Student: The target is the bacterial transcriptional repressor NrdR: MNCPVVKKDGRREPFDRGKILAGLKKACEKRPVSMERLEEVVGEIEASLQDRTEKEIPSSEVGEAIMRKLHDLDPVAYVRFASVYREFKDVNQFMDELKGFLTEKKKE

The starting nanobody, numbered sequentially, is: EVQLVESGGGLVQAGESLRLSCAASGSLDNTLLMGWYRQPPGKQREGVAAIFVGGLIVYAESVKGRFAISKANAKNTVYLQMNSLRPEDTAVYYCKVVQDGRSYWGQGTQVTVSS

Co-folded model of the target and the binder:
Amino acid sequence: MNCPVVKKDGRREPFDRGKILAGLKKACEKRPVSMERLEEVVGEIEASLQDRTEKEIPSSEVGEAIMRKLHDLDPVAYVRFASVYREFKDVNQFMDELKGFLTEKKKE
Amino acid sequence: EVQLVESGGGLVQAGESLRLSCAASGSLDNTLLMGWYRQPPGKQREGVAAIFVGGLIVYAESVKGRFAISKANAKNTVYLQMNSLRPEDTAVYYCKVVQDGRSYWGQGTQVTVSS
Repeated sequence: MNCPVVKKDGRREPFDRGKILAGLKKACEKRPVSMERLEEVVGEIEASLQDRTEKEIPSSEVGEAIMRKLHDLDPVAYVRFASVYREFKDVNQFMDELKGFLTEKKKE
Repeated sequence: EVQLVESGGGLVQAGESLRLSCAASGSLDNTLLMGWYRQPPGKQREGVAAIFVGGLIVYAESVKGRFAISKANAKNTVYLQMNSLRPEDTAVYYCKVVQDGRSYWGQGTQVTVSS
């Protein structure tokens, strides 16, 4: 992918799928998500960003794409990533709000 | 500070639809979620549907497939489309925003579904 990523300060960096993969691996640490699945997700994120007509990718759009995929992969990984990425200080509030909507499963 | 105004509640028959609106004023920067909760008569307030940071949409199991939450980008407004309403959906519906660790609630709008 040849489109540069534009950081919040206006600085440009090359798109780096390795950074995306590293972030996914960190968020999914000790979660039941295979490395094979993570590699597929990186490819899906890259493809979704390539469908744009713009020549640059805001870094926020990369973060948003990652969050969307993590939500489908694993709720805990989603919370971990979103808390760091958006700098939320109360992860417990985040988890509690999310749990208020999800059906709790009994241990099986 | 965020102020929330709900509208769209009313009395309807089972099987009918309603659309709730919640207009937010003030800054929505650093919003964790924007969504809908309800309090049935004599029961505790419960979550119905919300849009979380990053665009994650969650629904209570009891409303999946019947309710749809959406957001109008330019209006700071969240909507709840409620289809196939049932008497057990009767409640005061509240809009909620969580921002910067604080919860903001609207005053609520009554939805009554008769059999």

Tutor: Every structure and every effect on binding here comes from computation, not from an experiment.

Student: Should I prioritize V53→P when choosing which binders to make?

Tutor: Yes, predicted binding rises, and this candidate becomes the current lead. In the binder's CDR2, proline keeps valine's backbone hydrogen bond to the target's Y78 and its contacts with F88 and F94, but lets go of M67 and R86. The binder's N30 and G54 gain hydrogen bonds to the target's R86 and E64, respectively. Proline restricts the backbone, so it may hold the loop in a useful shape.

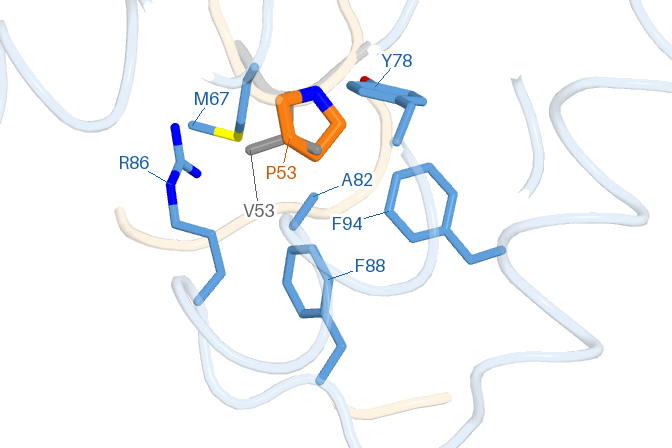
V53→P, with the old side chain gray, the new one orange, and target residues including Y78, F88 and F94 blue. Each close-up shows one of several predicted models, with close polar atoms joined by dashes; the text goes by what most predictions agree on, which may be fewer bonds.

Student: How would predicted binding shift if the binder took on F52→W?

Tutor: It would likely weaken. This CDR2 phenylalanine lies against the target's helical residues F94, E97, L98 and F101. With tryptophan, the complex cannot be placed reliably, perhaps because the larger ring overfills that space.

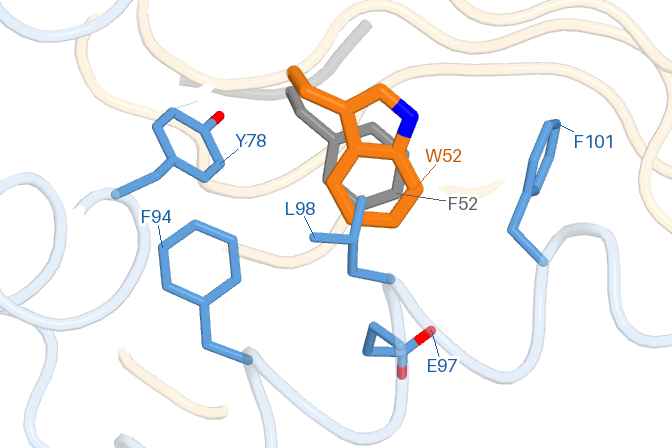
F52→W beside the target's F94, E97, L98 and F101.

Student: Does L56→V improve predicted binding?

Tutor: Yes, and it joins P53 in the current lead. Leucine at this CDR2 position rests against the target's H71 and Y78. Valine keeps both and adds R68, suggesting that a shorter side chain nestles better against that helix. The gain comes even though the binder's N30 and G54 lose their new hydrogen bonds.

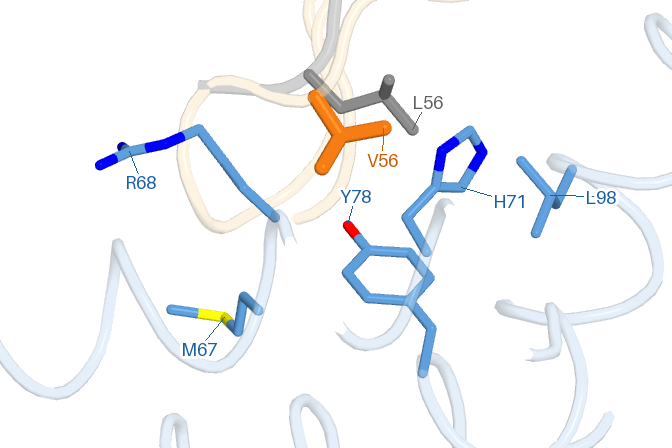
L56→V among the target's R68, H71 and Y78.

Student: Is Y59→Q worth prioritizing?

Tutor: There is no particular reason to; predicted binding is about the same, so Y59 stays. At the end of CDR2, tyrosine and glutamine alike only graze the target's F101, so the ring probably contributes little.

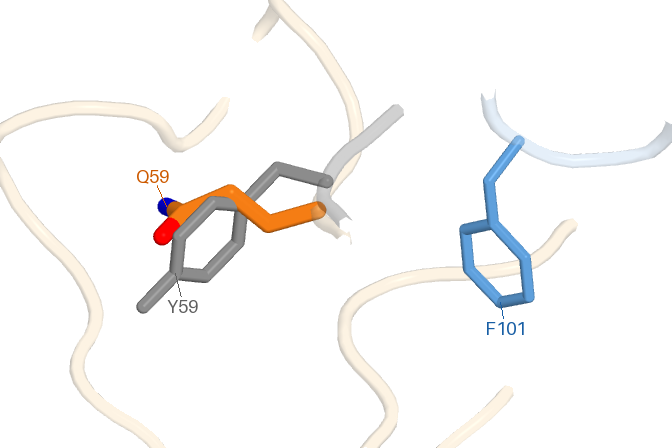
Y59→Q near the target's F101.

Student: What would L33→G do to predicted binding?

Tutor: It would likely weaken it sharply. This CDR1 leucine leans on the target's E97, and without it no dependable arrangement of the complex emerges. Glycine removes the side chain and frees the backbone, and either effect could be responsible.

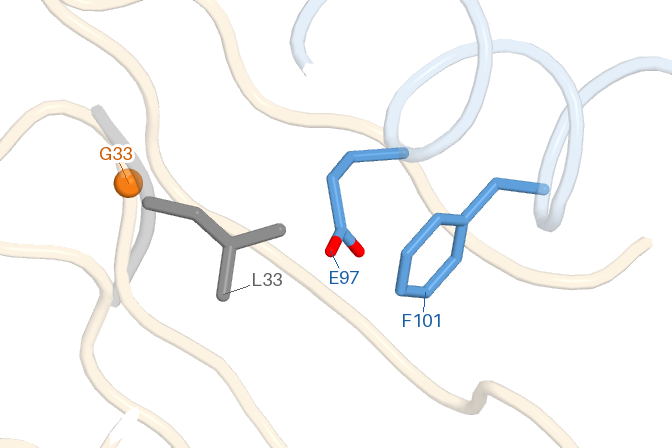
L33→G laid onto the earlier design's pose, with the target's E97 and F101.

Student: Does L32→T improve predicted binding?

Tutor: No, it makes it much worse. In the current lead, this CDR1 leucine meets the target's F88, Q93 and F94. The threonine candidate has no trustworthy placement. A smaller, more polar side chain probably covers those aromatic rings poorly.

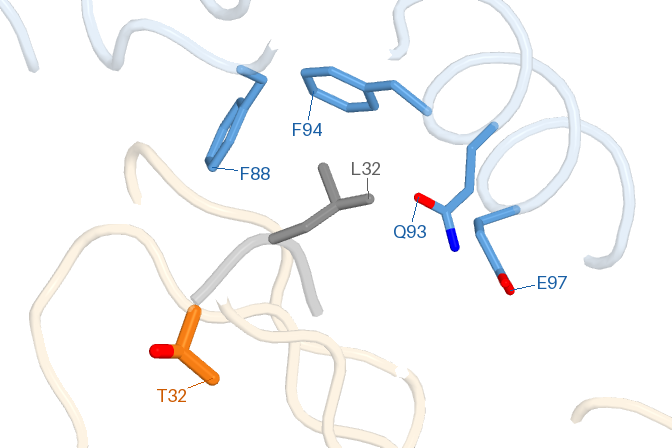
L32→T laid onto the earlier design's pose, near the target's F88, Q93 and F94.

Student: Should Y59→F be a priority?

Tutor: Not especially; expected binding hardly moves, and the current lead stands. Removing the hydroxyl trades a faint contact with the target's F101 for an equally faint one with L102. As with glutamine, the position seems too peripheral to matter much.

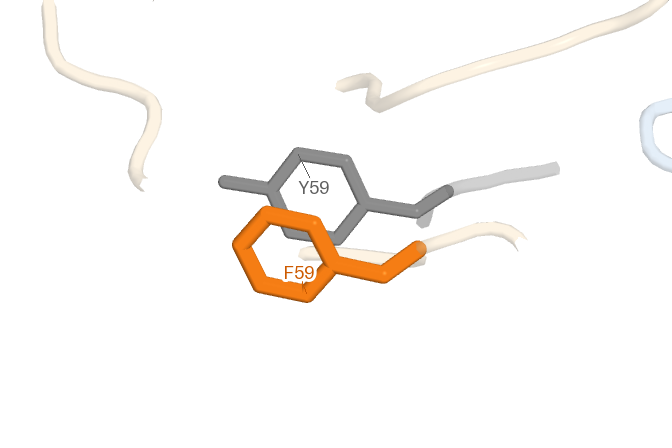
Y59→F, with no target residue close enough to be drawn.

Student: How would predicted binding respond to L32→I?

Tutor: It would probably not shift, so leucine stays. Isoleucine loses touch with the target's Q93 but still covers F88 and F94. Set beside threonine, this suggests that enough hydrocarbon against those rings matters more than its exact branching.

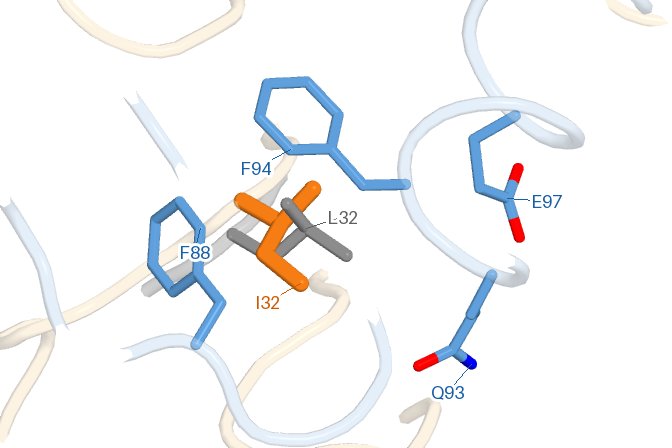
L32→I beside the target's F88, Q93 and F94.

Student: Does L32→E strengthen predicted binding?

Tutor: No, it weakens it greatly. Leucine's contacts with the target's F88, Q93 and F94 give way to an uncertain binding arrangement. Glutamate would bring a charge against nonpolar rings and close to the target's acidic E97, a plausible reason for the drop.

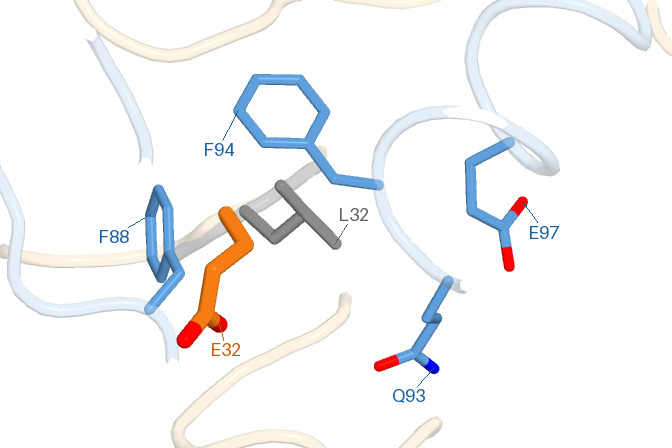
L32→E laid onto the earlier design's pose, near the target's F88, F94 and E97.

Student: Should I put T31→D high on my list?

Tutor: No, deprioritize it; predicted binding falls steeply. This CDR1 threonine only brushes the target's R86 and F88. Aspartate might seem a natural partner for the arginine, but the complex is not modelled with any certainty, and the contacts don't explain why.

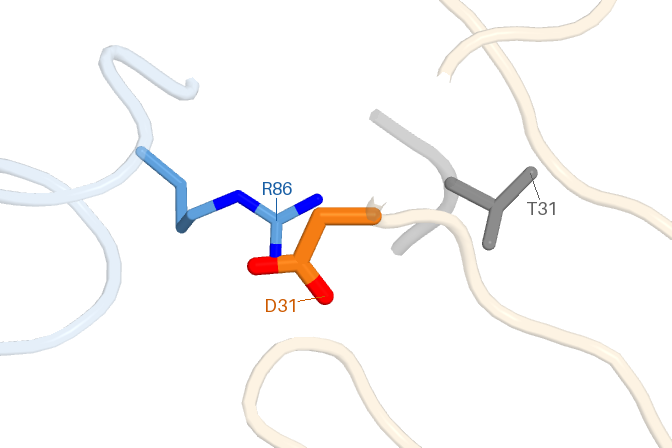
T31→D laid onto the earlier design's pose, near the target's R86.

Student: How would predicted binding change with V56→M?

Tutor: It would likely weaken a great deal. Methionine retains the target's H71 and Y78 but loses valine's contact with R68. Leucine also missed R68, so the site appears to prefer a compact side chain to a longer one.

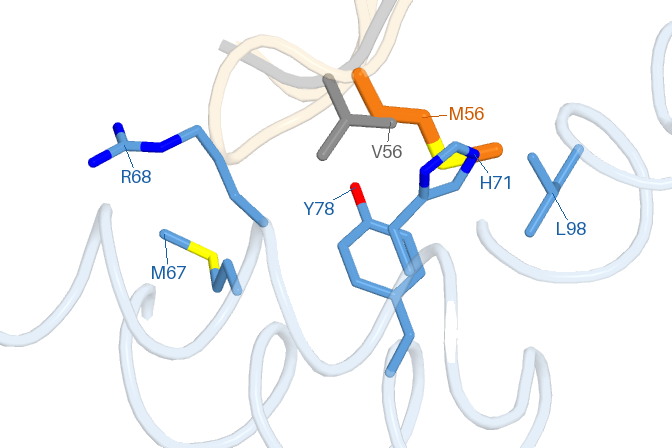
V56→M among the target's R68, H71 and Y78.

Student: Is P53→S an improvement in predicted binding?

Tutor: No, it is far worse. Serine loses the backbone hydrogen bond to the target's Y78 and the contact with F94, and only skims F88. Small, polar and less constrained, it probably neither shapes the loop nor covers the aromatic surface.

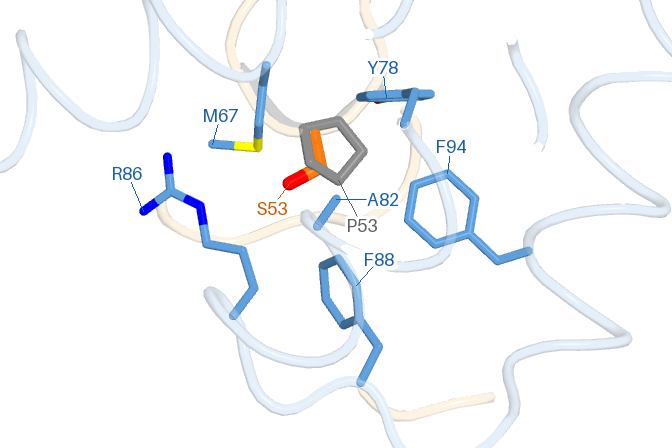
P53→S near the target's Y78, F88 and F94.

Student: Should I favor V98→I?

Tutor: There is little reason to; predicted binding is essentially unchanged, and valine stays. In CDR3, valine sits at the fringe of the target's Q93 and E97. Isoleucine makes fuller contact with E97, and the binder's N30 gains a hydrogen bond to the target's R86, yet these additions bring no clear benefit.

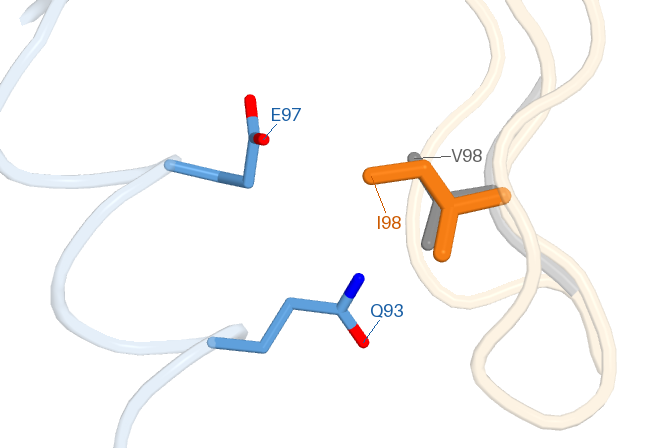
V98→I beside the target's Q93 and E97.

Student: Which way would A50→F move predicted binding?

Tutor: It would likely weaken it. This CDR2 alanine sits against the target's F101. With phenylalanine, the binder adopts a different pose, and the new ring meets the target's V91 instead. The original arrangement probably has no room for such bulk.

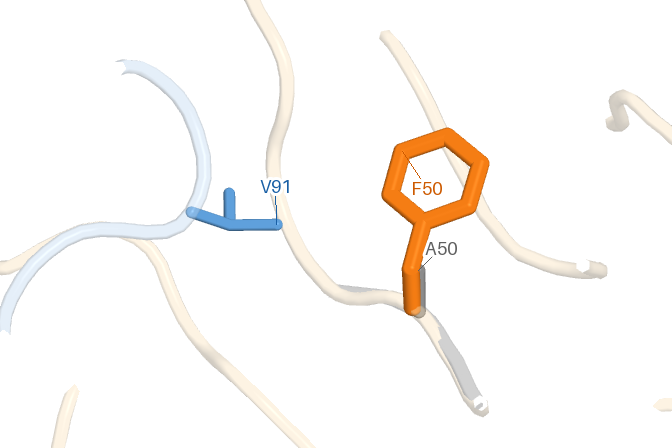
A50→F near the target's V91, with the old binder laid onto the new pose.

Student: Does G54→T help predicted binding?

Tutor: No, it hurts badly. This CDR2 glycine lies just within reach of the target's E64, M67, R68 and R86, and threonine leaves the binder's placement unresolved. A side chain may crowd the helix, or the loop may need a backbone bend that glycine makes easily.

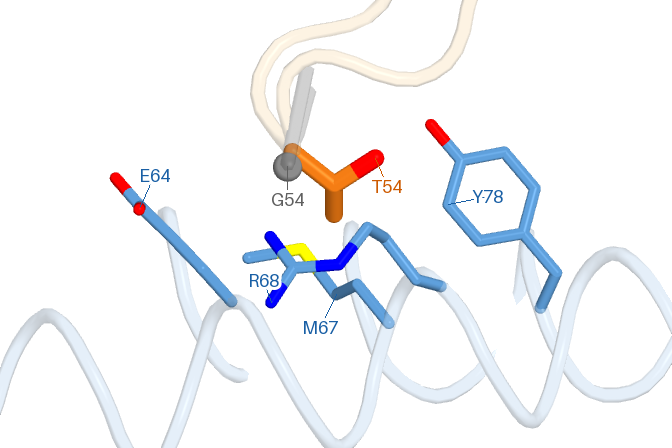
G54→T laid onto the earlier design's pose, near the target's E64, M67 and R68.

Student: Should I prioritize T31→V?

Tutor: Yes, predicted binding rises, and V31 joins P53 and V56 in the current lead. Where threonine had only glancing contacts, valine's backbone forms a hydrogen bond to the target's R86. The binder's N30 also bonds to R86, including its backbone, and settles against F88. Valine resembles threonine in shape but has a methyl in place of the hydroxyl, so it may help indirectly, by repositioning CDR1.

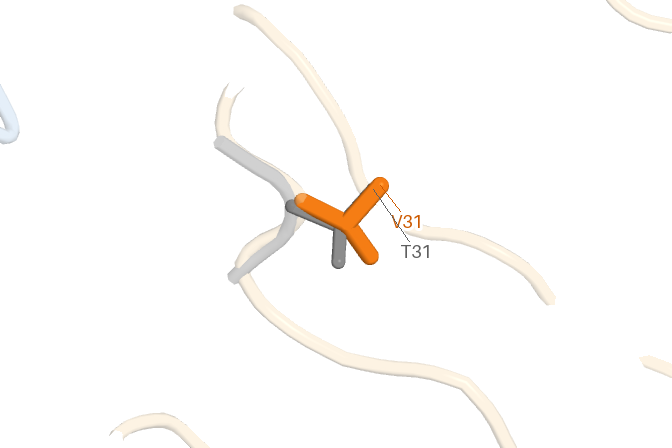
T31→V, with no target residue close enough to be drawn.

Student: What would happen to predicted binding with F52→S?

Tutor: It would likely fall a long way. Serine removes the ring that spans the target's F94, E97, L98 and F101, and no convincing complex results. Since tryptophan also fares worse, this largely hydrophobic patch seems to suit a side chain of phenylalanine's size.

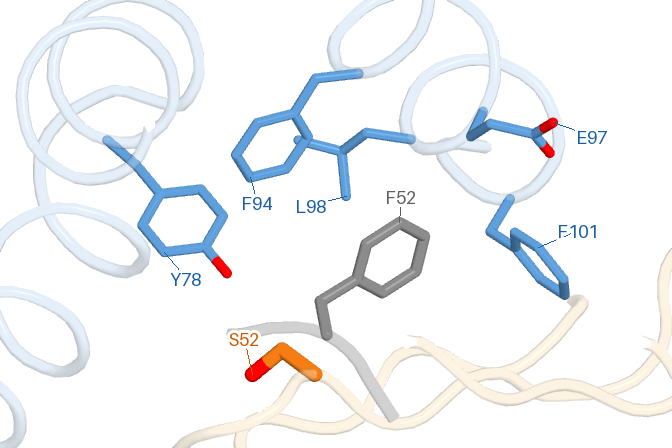
F52→S laid onto the earlier design's pose, with the target's F94, E97, L98 and F101.

Student: Does P53→L improve predicted binding?

Tutor: No, it makes it worse, so proline stays. Leucine keeps the hydrogen bond to the target's Y78 and the contacts with F88 and F94, and adds A82 and R86. The binder's L32 and V56 also gain contacts, though its N30 leaves the target's F88. A broader footprint is evidently not enough. Proline outdoes valine, serine and leucine here, which fits the idea that loop shape matters.

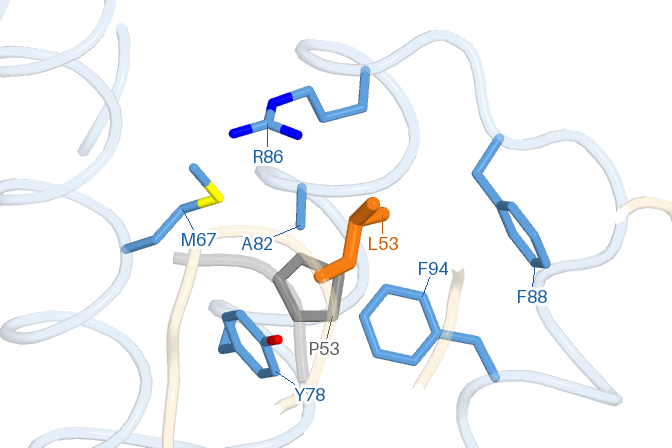
P53→L among the target's Y78, A82, R86, F88 and F94.

Student: Which candidate is best overall?

Tutor: The one combining V53→P, L56→V and T31→V. It is predicted to bind far better than the starting nanobody, although confidence in its modelled interface is only moderate.

Its sequence is: EVQLVESGGGLVQAGESLRLSCAASGSLDNVLLMGWYRQPPGKQREGVAAIFPGGVIVYAESVKGRFAISKANAKNTVYLQMNSLRPEDTAVYYCKVVQDGRSYWGQGTQVTVSS

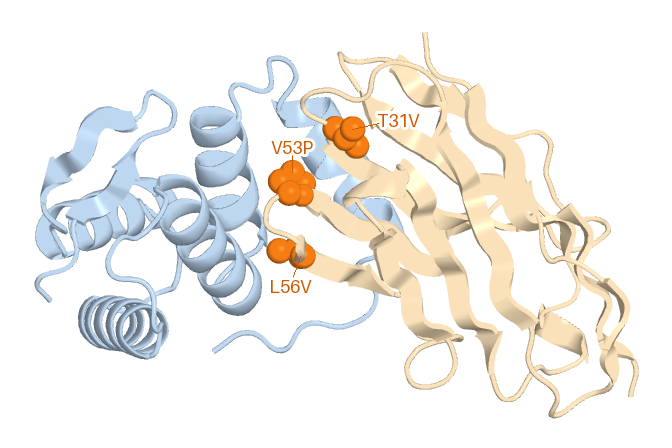
The whole final complex, with the target pale blue, the binder pale orange, and side chains that differ from the start as orange spheres.

Student: What does this target want from a binder?

Tutor: The predictions favor well-fitted nonpolar side chains against the target's F88, F94, L98 and F101. On the binder, that means phenylalanine at 52, leucine or isoleucine at 32, and a small alanine at 50, with L33 kept against the target's E97. In CDR2 they also favor proline at 53, glycine at 54 and valine at 56, facing the target's R68, H71 and Y78. Valine at 31 appears to help CDR1 engage the target's R86.

Polar contacts complete the modelled interface. The binder's N30 and V31 bond to the target's R86, and the backbones of P53 and G54 bond to Y78 and R68, respectively. The binder's Y37 forms a hydrogen bond and K96 a salt bridge with the target's E97, though no candidate varies N30, Y37 or K96. Binder positions 59 and 98 tolerate the changes tried.

The predictions argue against extra bulk at binder positions 50, 52, 53, 54 and 56, small polar residues at 32, 52 and 53, glycine at 33, and acidic residues at 31 and 32. They favor a close fit over simply adding contacts.